# Side-chain requirements of a minibinder against a DUF202 protein

The target was a DUF202 domain-containing protein from Gammaproteobacteria, possibly represented here by a single domain. Its binding site was largely helical, combining small and hydrophobic side chains with charged ones, and included a short loop. The starting binder, 67 residues long, laid two helices against this surface.

Target sequence: MNTEDRIKEIDKKIRMQSLMDAPGSAMVGLGLYAKFAADGDAFHPLLNDATVVNAMLSVGAAIMIWGGYRIFALYRERRRIVNEVGF

Starting binder sequence: SLFAKNVAFVLGVIPLVVVKRLERAGKSPEYVERTASELVDLATAIVDGLEGFEEENDELVRRYLNN

Here is the predicted structure of the unmutated complex.
């Protein structure tokens, strides 16, 4: 497999991981609003349940932390491949 | 990029929540505005740094692939 194909595969993984992170960021943003700003007056009854909100924040944060780690690792691999070819 | 947009969304929510909490605590409008401005500035700097990192990586790849 040539270098261009390897980089294209990494770029696909970065895009896919970013797409999978989007629900995580939405969960964190909504969770922060529901927990600290809405004071039990959120627009949906589930967002007023402390257990639901805490679970949403926890899952969302886990998705974002793991996804961010993977994206930075993919960018490091992408750079490493280019450096190999350059020699 | 979508990754930077995901991060920017979360960082943008934080000033909104802090403003609401400070207003409930009875802080002056000037104090609330100054705090929000500082948080937005910090969020902007973080997002700009992230986008810069992504662009540097993209430039490296373009340079090698075009030669």
């Amino acid at each position: 497999m040539n270098t261009e194909d390897r980089i294209k595969e990494i770029d696909k993984k970065i895009r896919m991981q970013s797409l999978m992170d989007a629900p995580g960021s939405a969960m964190v943003g909504l969770g922060l609003y529901a927990k600290f700003a809405a004071d039990g007056d959120a627009f949906h009854p589930l967002l007023n349940d402390a257990t639901v909100v805490n679970a949403m924040l926890s899952v969302g944060a886990a998705i974002m932390i793991w996804g961010g780690y993977r994206i930075f690792a993919l960018y490091r691999e992408r750079r490493r491949i280019v450096n190999e070819v350059g020699f | 990029s979508l990754f930077a947009k995901n991060v920017a969304f979360v960082l943008g929510v934080i000033p909104l929540v802090v403003v609401k909490r400070l207003e409930r605590a009875g802080k002056s409008p000037e104090y609330v505005e100054r705090t929000a401005s500082e948080l937005v500035d910090l969020a902007t700097a973080i997002v700009d740094g992230l986008e810069g990192f992504e662009e540097e990586n993209d430039e490296l790849v373009r340079r090698y692939l075009n030669n």

All structures were computed rather than measured, as was every verdict on whether a swap strengthened, weakened or maintained binding. Each round was compared with the working design, the best sequence up to that point. Swaps always refer to binder residues.

## The surfaces around target V82 and F36

Round 1 introduced L60->V in helix 2, a swap predicted to be tolerated. Leucine had rested against target R79 and V82, whereas the shorter valine reached only V82. The contact with R79 therefore seemed dispensable, at least while the side chain remained nonpolar. With no gain, the working design kept its leucine.

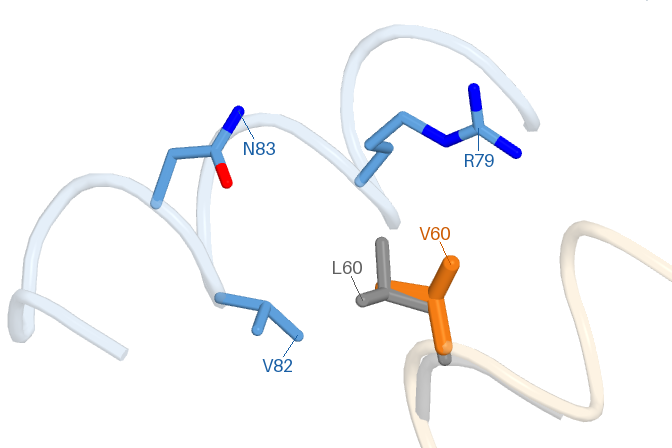
L60->V beside target R79, V82 and N83, with the old side chain in gray, the new one in orange and target residues in blue. Here and below, any dashes link polar atoms that lie close in one sampled model; a bond that most other predictions lack is treated as absent in the text.

In round 2, V17->Q in helix 1 made predicted affinity far lower. Valine had packed against the ring of target F36, and the variant could not be placed reliably on the target. Glutamine is longer and ends in an amide that needs hydrogen-bond partners, so it was probably a poor match for this aromatic surface. The swap was discarded.

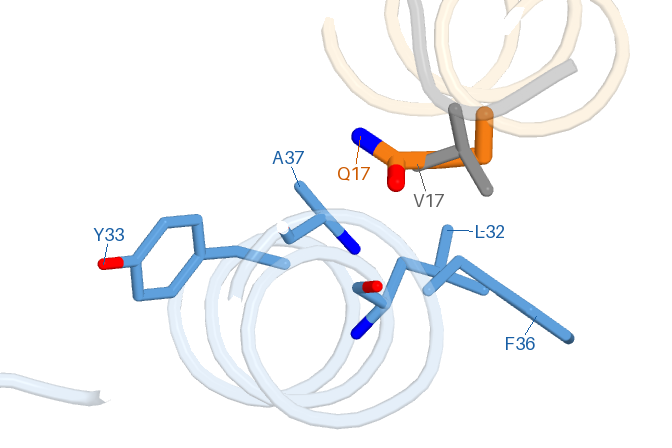
V17->Q with target L32, Y33, F36 and A37.

Round 3 reversed a charge in helix 1 with R21->E, and the variant underperformed in silico. Arginine had formed a hydrogen bond to the backbone of target F36 and a salt bridge with target D39. Glutamate could do neither and only grazed F36. Binder K20 picked up a salt bridge with D39, but this apparently did not make up for the loss, and R21 stayed.

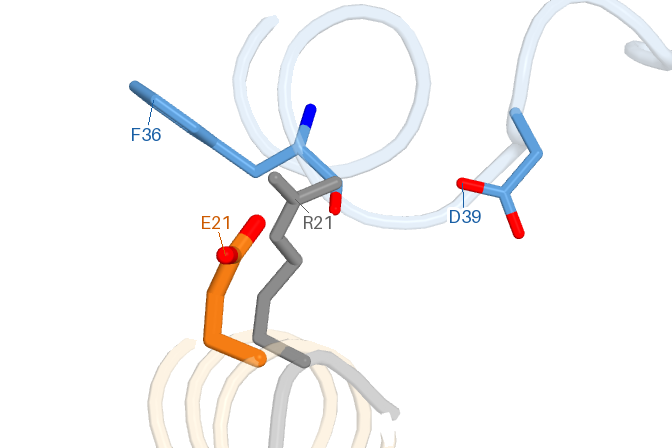
R21->E with target F36 and D39.

With L60->A in round 4, predicted affinity was about the same. Alanine retained the contact with target R79 and gave up V82, the reverse of what valine had done; elsewhere, binder F9 gained a contact with target A26. Position 60 thus appeared to need little bulk. The working design was again unchanged.

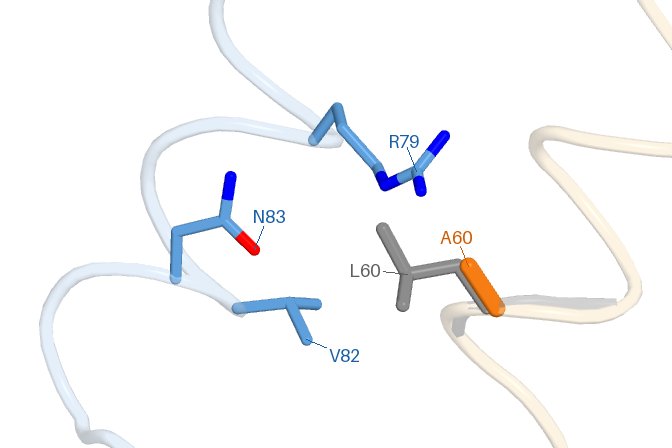
L60->A with target R79, V82 and N83.

The V17->W variant of round 5 was expected to be a much weaker binder and was set aside. Valine's fit against target F36 gave way to a complex with no dependable arrangement. Since the largely hydrophobic tryptophan failed as glutamine had, polarity alone could not explain both results. Each is larger than valine, which suggested that space here was limited.

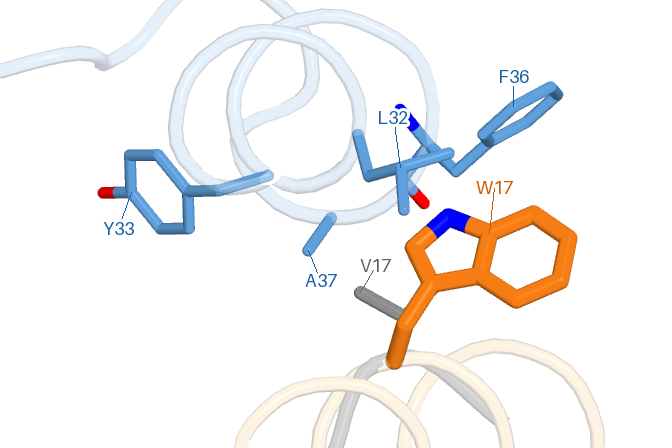
V17->W, laid onto the earlier design's pose, with target L32, Y33, F36 and A37.

## The N-terminal stretch and middle of helix 1

Round 6 combined K5->E and L16->I, and the pair outperformed the working design in silico. Position 5 had no lasting contact with the target as either lysine or glutamate. Leucine had none at position 16, but isoleucine packed against target Y33. Binder V17 also gained contacts with target Y33 and A37, and binder K20 with Y33. Closer packing around this tyrosine was a plausible source of the gain, although neither swap was tested alone and the charge reversal may have contributed. Both were carried forward.

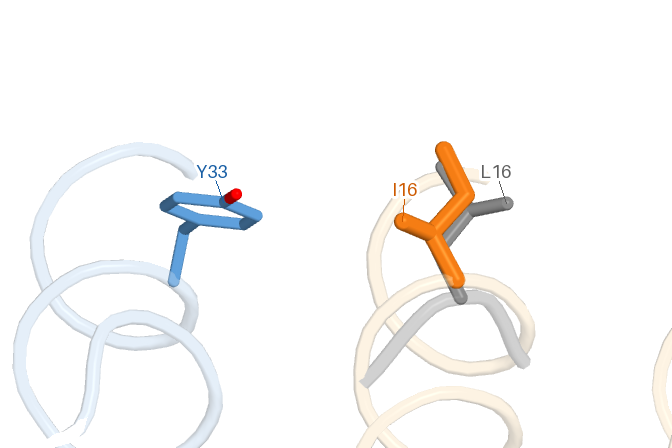
L16->I with target Y33.

In round 7, F3->N was predicted to be advantageous and entered the working design. Phenylalanine had lain across target G68, I71 and F72, while asparagine touched only I71. The contacts did not explain why less hydrophobic packing should help. One possibility was that a smaller side chain let the start of helix 1 settle more comfortably.

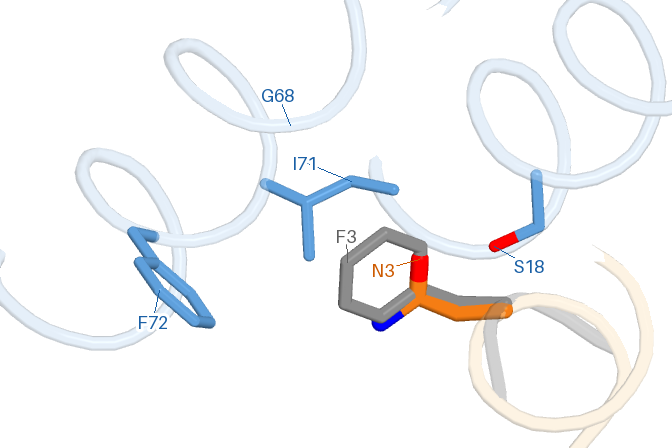
F3->N with target S18, G68, I71 and F72.

F9->H, in round 8, was predicted to be severely damaging. Phenylalanine had covered target S25, A26 and G29, small residues that leave a shallow surface suited to a flat ring. Histidine gave no credible model of the complex. Although also aromatic, it is smaller and more polar, and probably covered this patch poorly. F9 was retained.

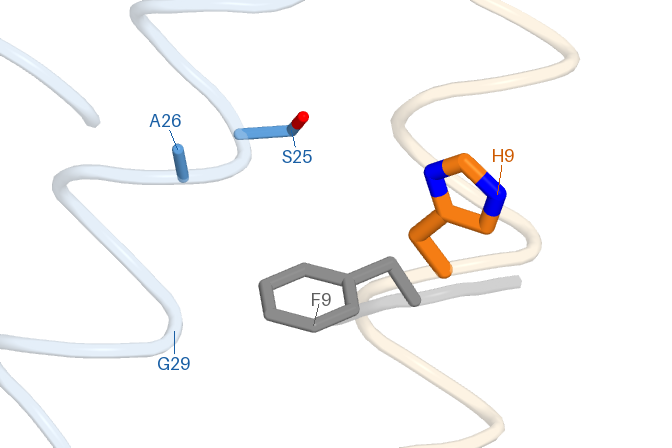
F9->H, laid onto the earlier design's pose, with target S25, A26 and G29.

Round 9 tested G12->A, which left predicted affinity essentially unchanged. Neither residue made a persistent contact with the target. Alanine generally favors a helix more than glycine does, but no benefit emerged here, and the swap was not adopted.

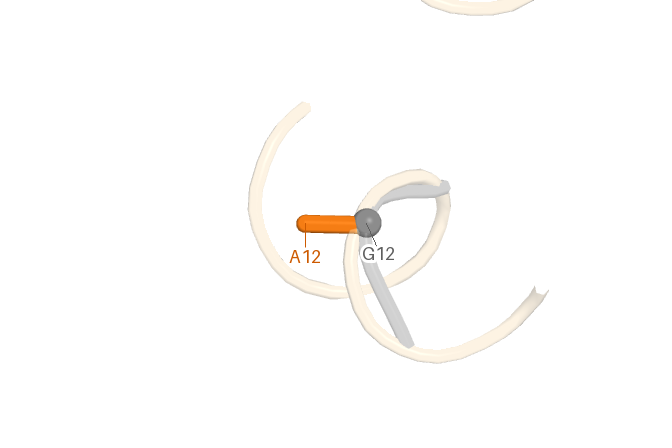
G12->A, with no target residue close enough to be drawn.

## The margins and center of the site

In round 10, L60->E gave a much lower predicted affinity and was rejected. Leucine had contacted target R79 and V82, and with glutamate the binding arrangement became uncertain. A salt bridge to R79 might have seemed attractive, but the tolerance of valine and alanine suggested a small nonpolar site, formed by V82 and the hydrocarbon portion of R79, where a carboxylate would be costly to bury.

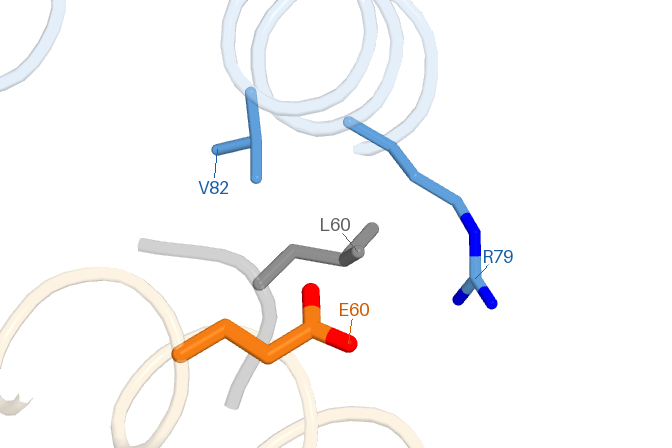
L60->E with target R79 and V82.

Round 11 made the swap R24->V in helix 1, and the variant underperformed badly in silico. Arginine had donated a hydrogen bond to the backbone of target A37 and lain against D39 in the adjoining loop. No trustworthy complex was obtained with valine, which lacks the reach, hydrogen-bond donors and positive charge that probably suited this acidic edge. R24 remained.

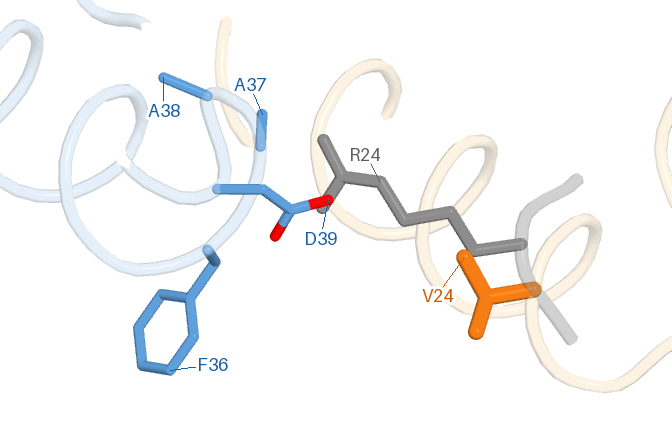
R24->V with target F36, A37, A38 and D39.

After K20->L in round 12, the design was expected to be a far weaker binder, so lysine was kept. It had packed against target Y33 and A37, whereas the leucine variant found no well-defined position on the target. Hydrophobicity alone was evidently insufficient. Lysine's slender chain may have fitted better, or its charge may have mattered near the tyrosine ring and target D39.

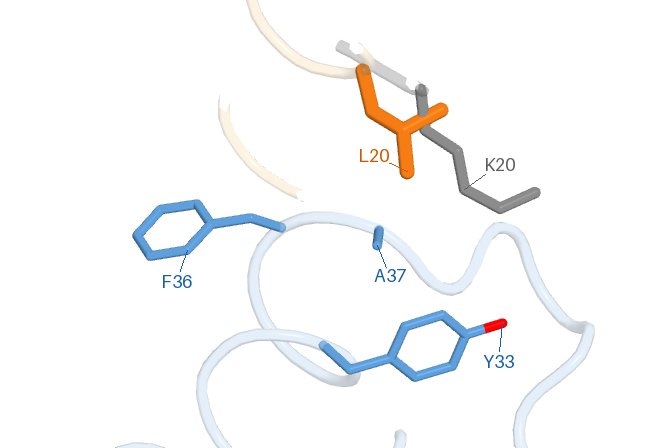
K20->L with target Y33, F36 and A37.

Round 13 returned to position 9 with F9->S, and predicted affinity was far lower. The swap removed the ring that covered target S25, A26 and G29, and the complex could no longer be modelled with confidence. Serine and histidine are both smaller and more polar than phenylalanine, so together they pointed to a need for a broad hydrophobic face. The working design was left as it was.

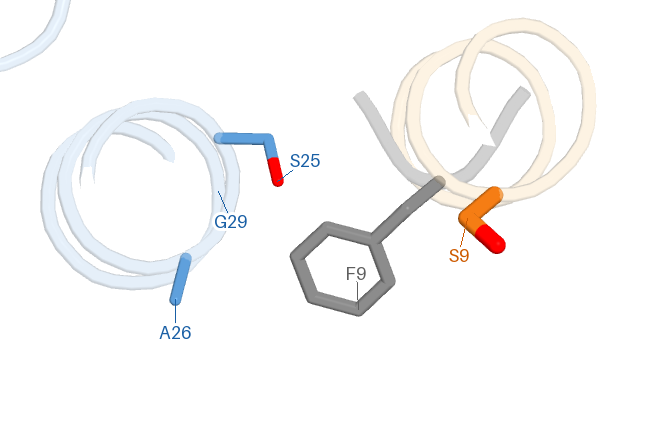
F9->S, laid onto the earlier design's pose, with target S25, A26 and G29.

N3->D, examined in round 14, was predicted to be strongly damaging. Asparagine had contacted target I71; aspartate, despite its nearly identical shape, yielded no reliable complex. Its negative charge was the likely cause, whether through burial beside I71 or repulsion from nearby target D21. Both neutral residues tried here had fared much better, and N3 was preserved.

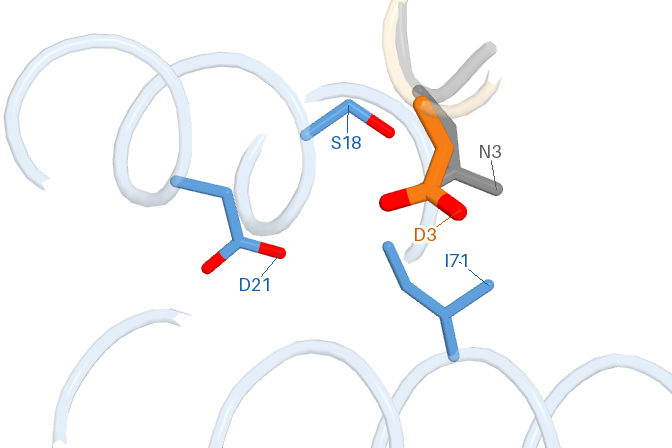
N3->D with target S18, D21 and I71.

## Helix 2 and the contacts near target L32 and F36

Round 15 placed L42->R in helix 2, giving a design expected to be a stronger binder. Neither leucine nor arginine engaged the target consistently, so direct contacts could not account for the result. An effect on the binder's own fold or overall charge was possible. This variant became the working design.

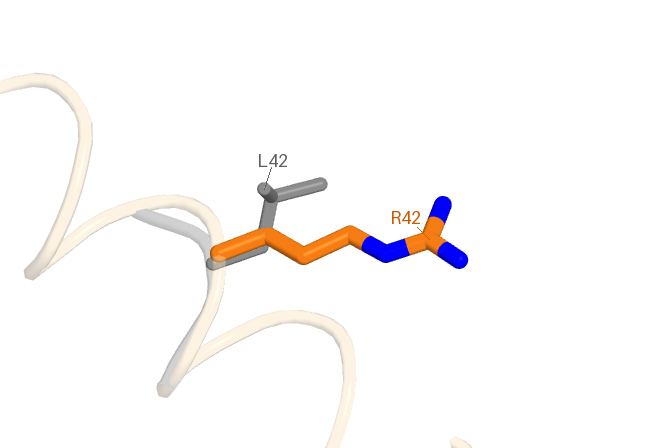
L42->R, with no target residue close enough to be drawn.

In round 16, D58->I in helix 2 underperformed by a wide margin in silico. Aspartate had formed a salt bridge with target R78, which isoleucine cannot do, and the variant's placement on the target was unresolved. The charge pair probably helped hold this part of the helix in position. D58 was kept.

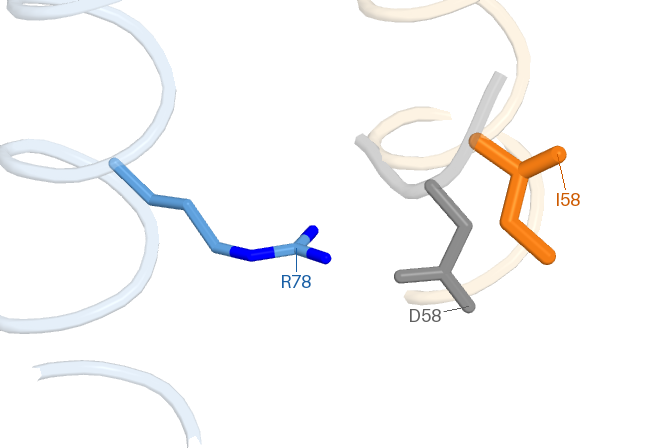
D58->I, laid onto the earlier design's pose, with target R78.

Round 17 paired I14->N with R21->L in helix 1, and predicted affinity was much lower. Isoleucine had only brushed target L32, while arginine had packed against target F36 and hydrogen-bonded to its backbone. No convincing complex emerged. Losing that bond was consistent with the earlier R21->E result, but a polar residue at position 14 could also have disturbed hydrophobic packing, and the two effects could not be separated. Neither swap was retained.

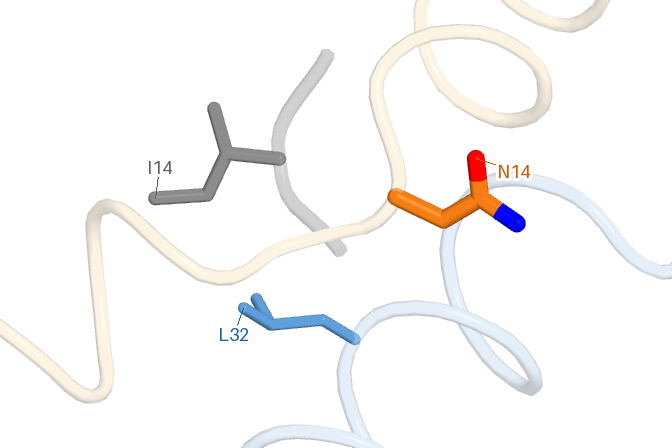
I14->N, laid onto the earlier design's pose, with target L32.

## The interface as a whole

The best design overall was that of round 15, carrying F3->N, K5->E, L16->I and L42->R. It was expected to be a much stronger binder than the starting design, and its interface was modelled with confidence.

Final binder sequence: SLNAENVAFVLGVIPIVVVKRLERAGKSPEYVERTASELVDRATAIVDGLEGFEEENDELVRRYLNN

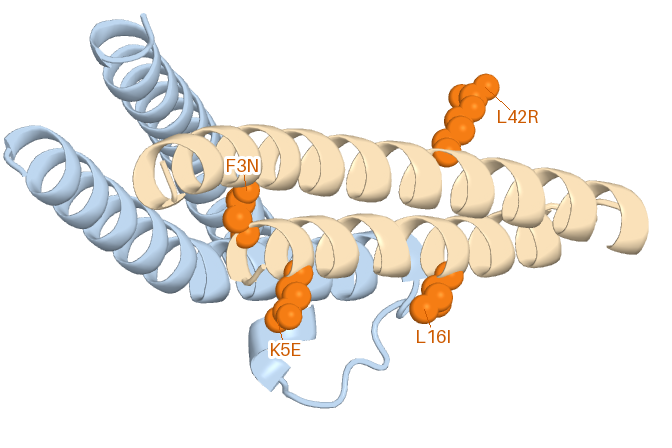
The final complex, with the target in pale blue, the binder in pale orange and side chains that differ from the start as orange spheres.

Along helix 1, the predictions favored a broad hydrophobic ring at binder position 9, over target S25 and A26, and a compact valine at 17, against target Y33, F36 and A37. Toward the target's loop they favored long, basic side chains: K20 against Y33 and A37, R21 bonded to the F36 backbone, and R24 bonded to the F36 and A37 backbones and paired with D39. Neutral asparagine was preferred at position 3. I16 against Y33 was supported only together with E5, and R42 helped without a steady target contact.

Along helix 2, the predictions favored aspartate at 58 opposite target R78 and a nonpolar residue, small or medium, at 60. Binder L2, N6, V10 and V13 in helix 1, and F53, E54, N57, V61, Y64 and L65 in helix 2, also formed the modelled interface but were never varied. The changes to avoid, on these predictions, were acidic residues at 3, 21 or 60, smaller polar residues at 9, larger residues at 17, and aliphatic replacements for the charged residues at 20, 24 and 58.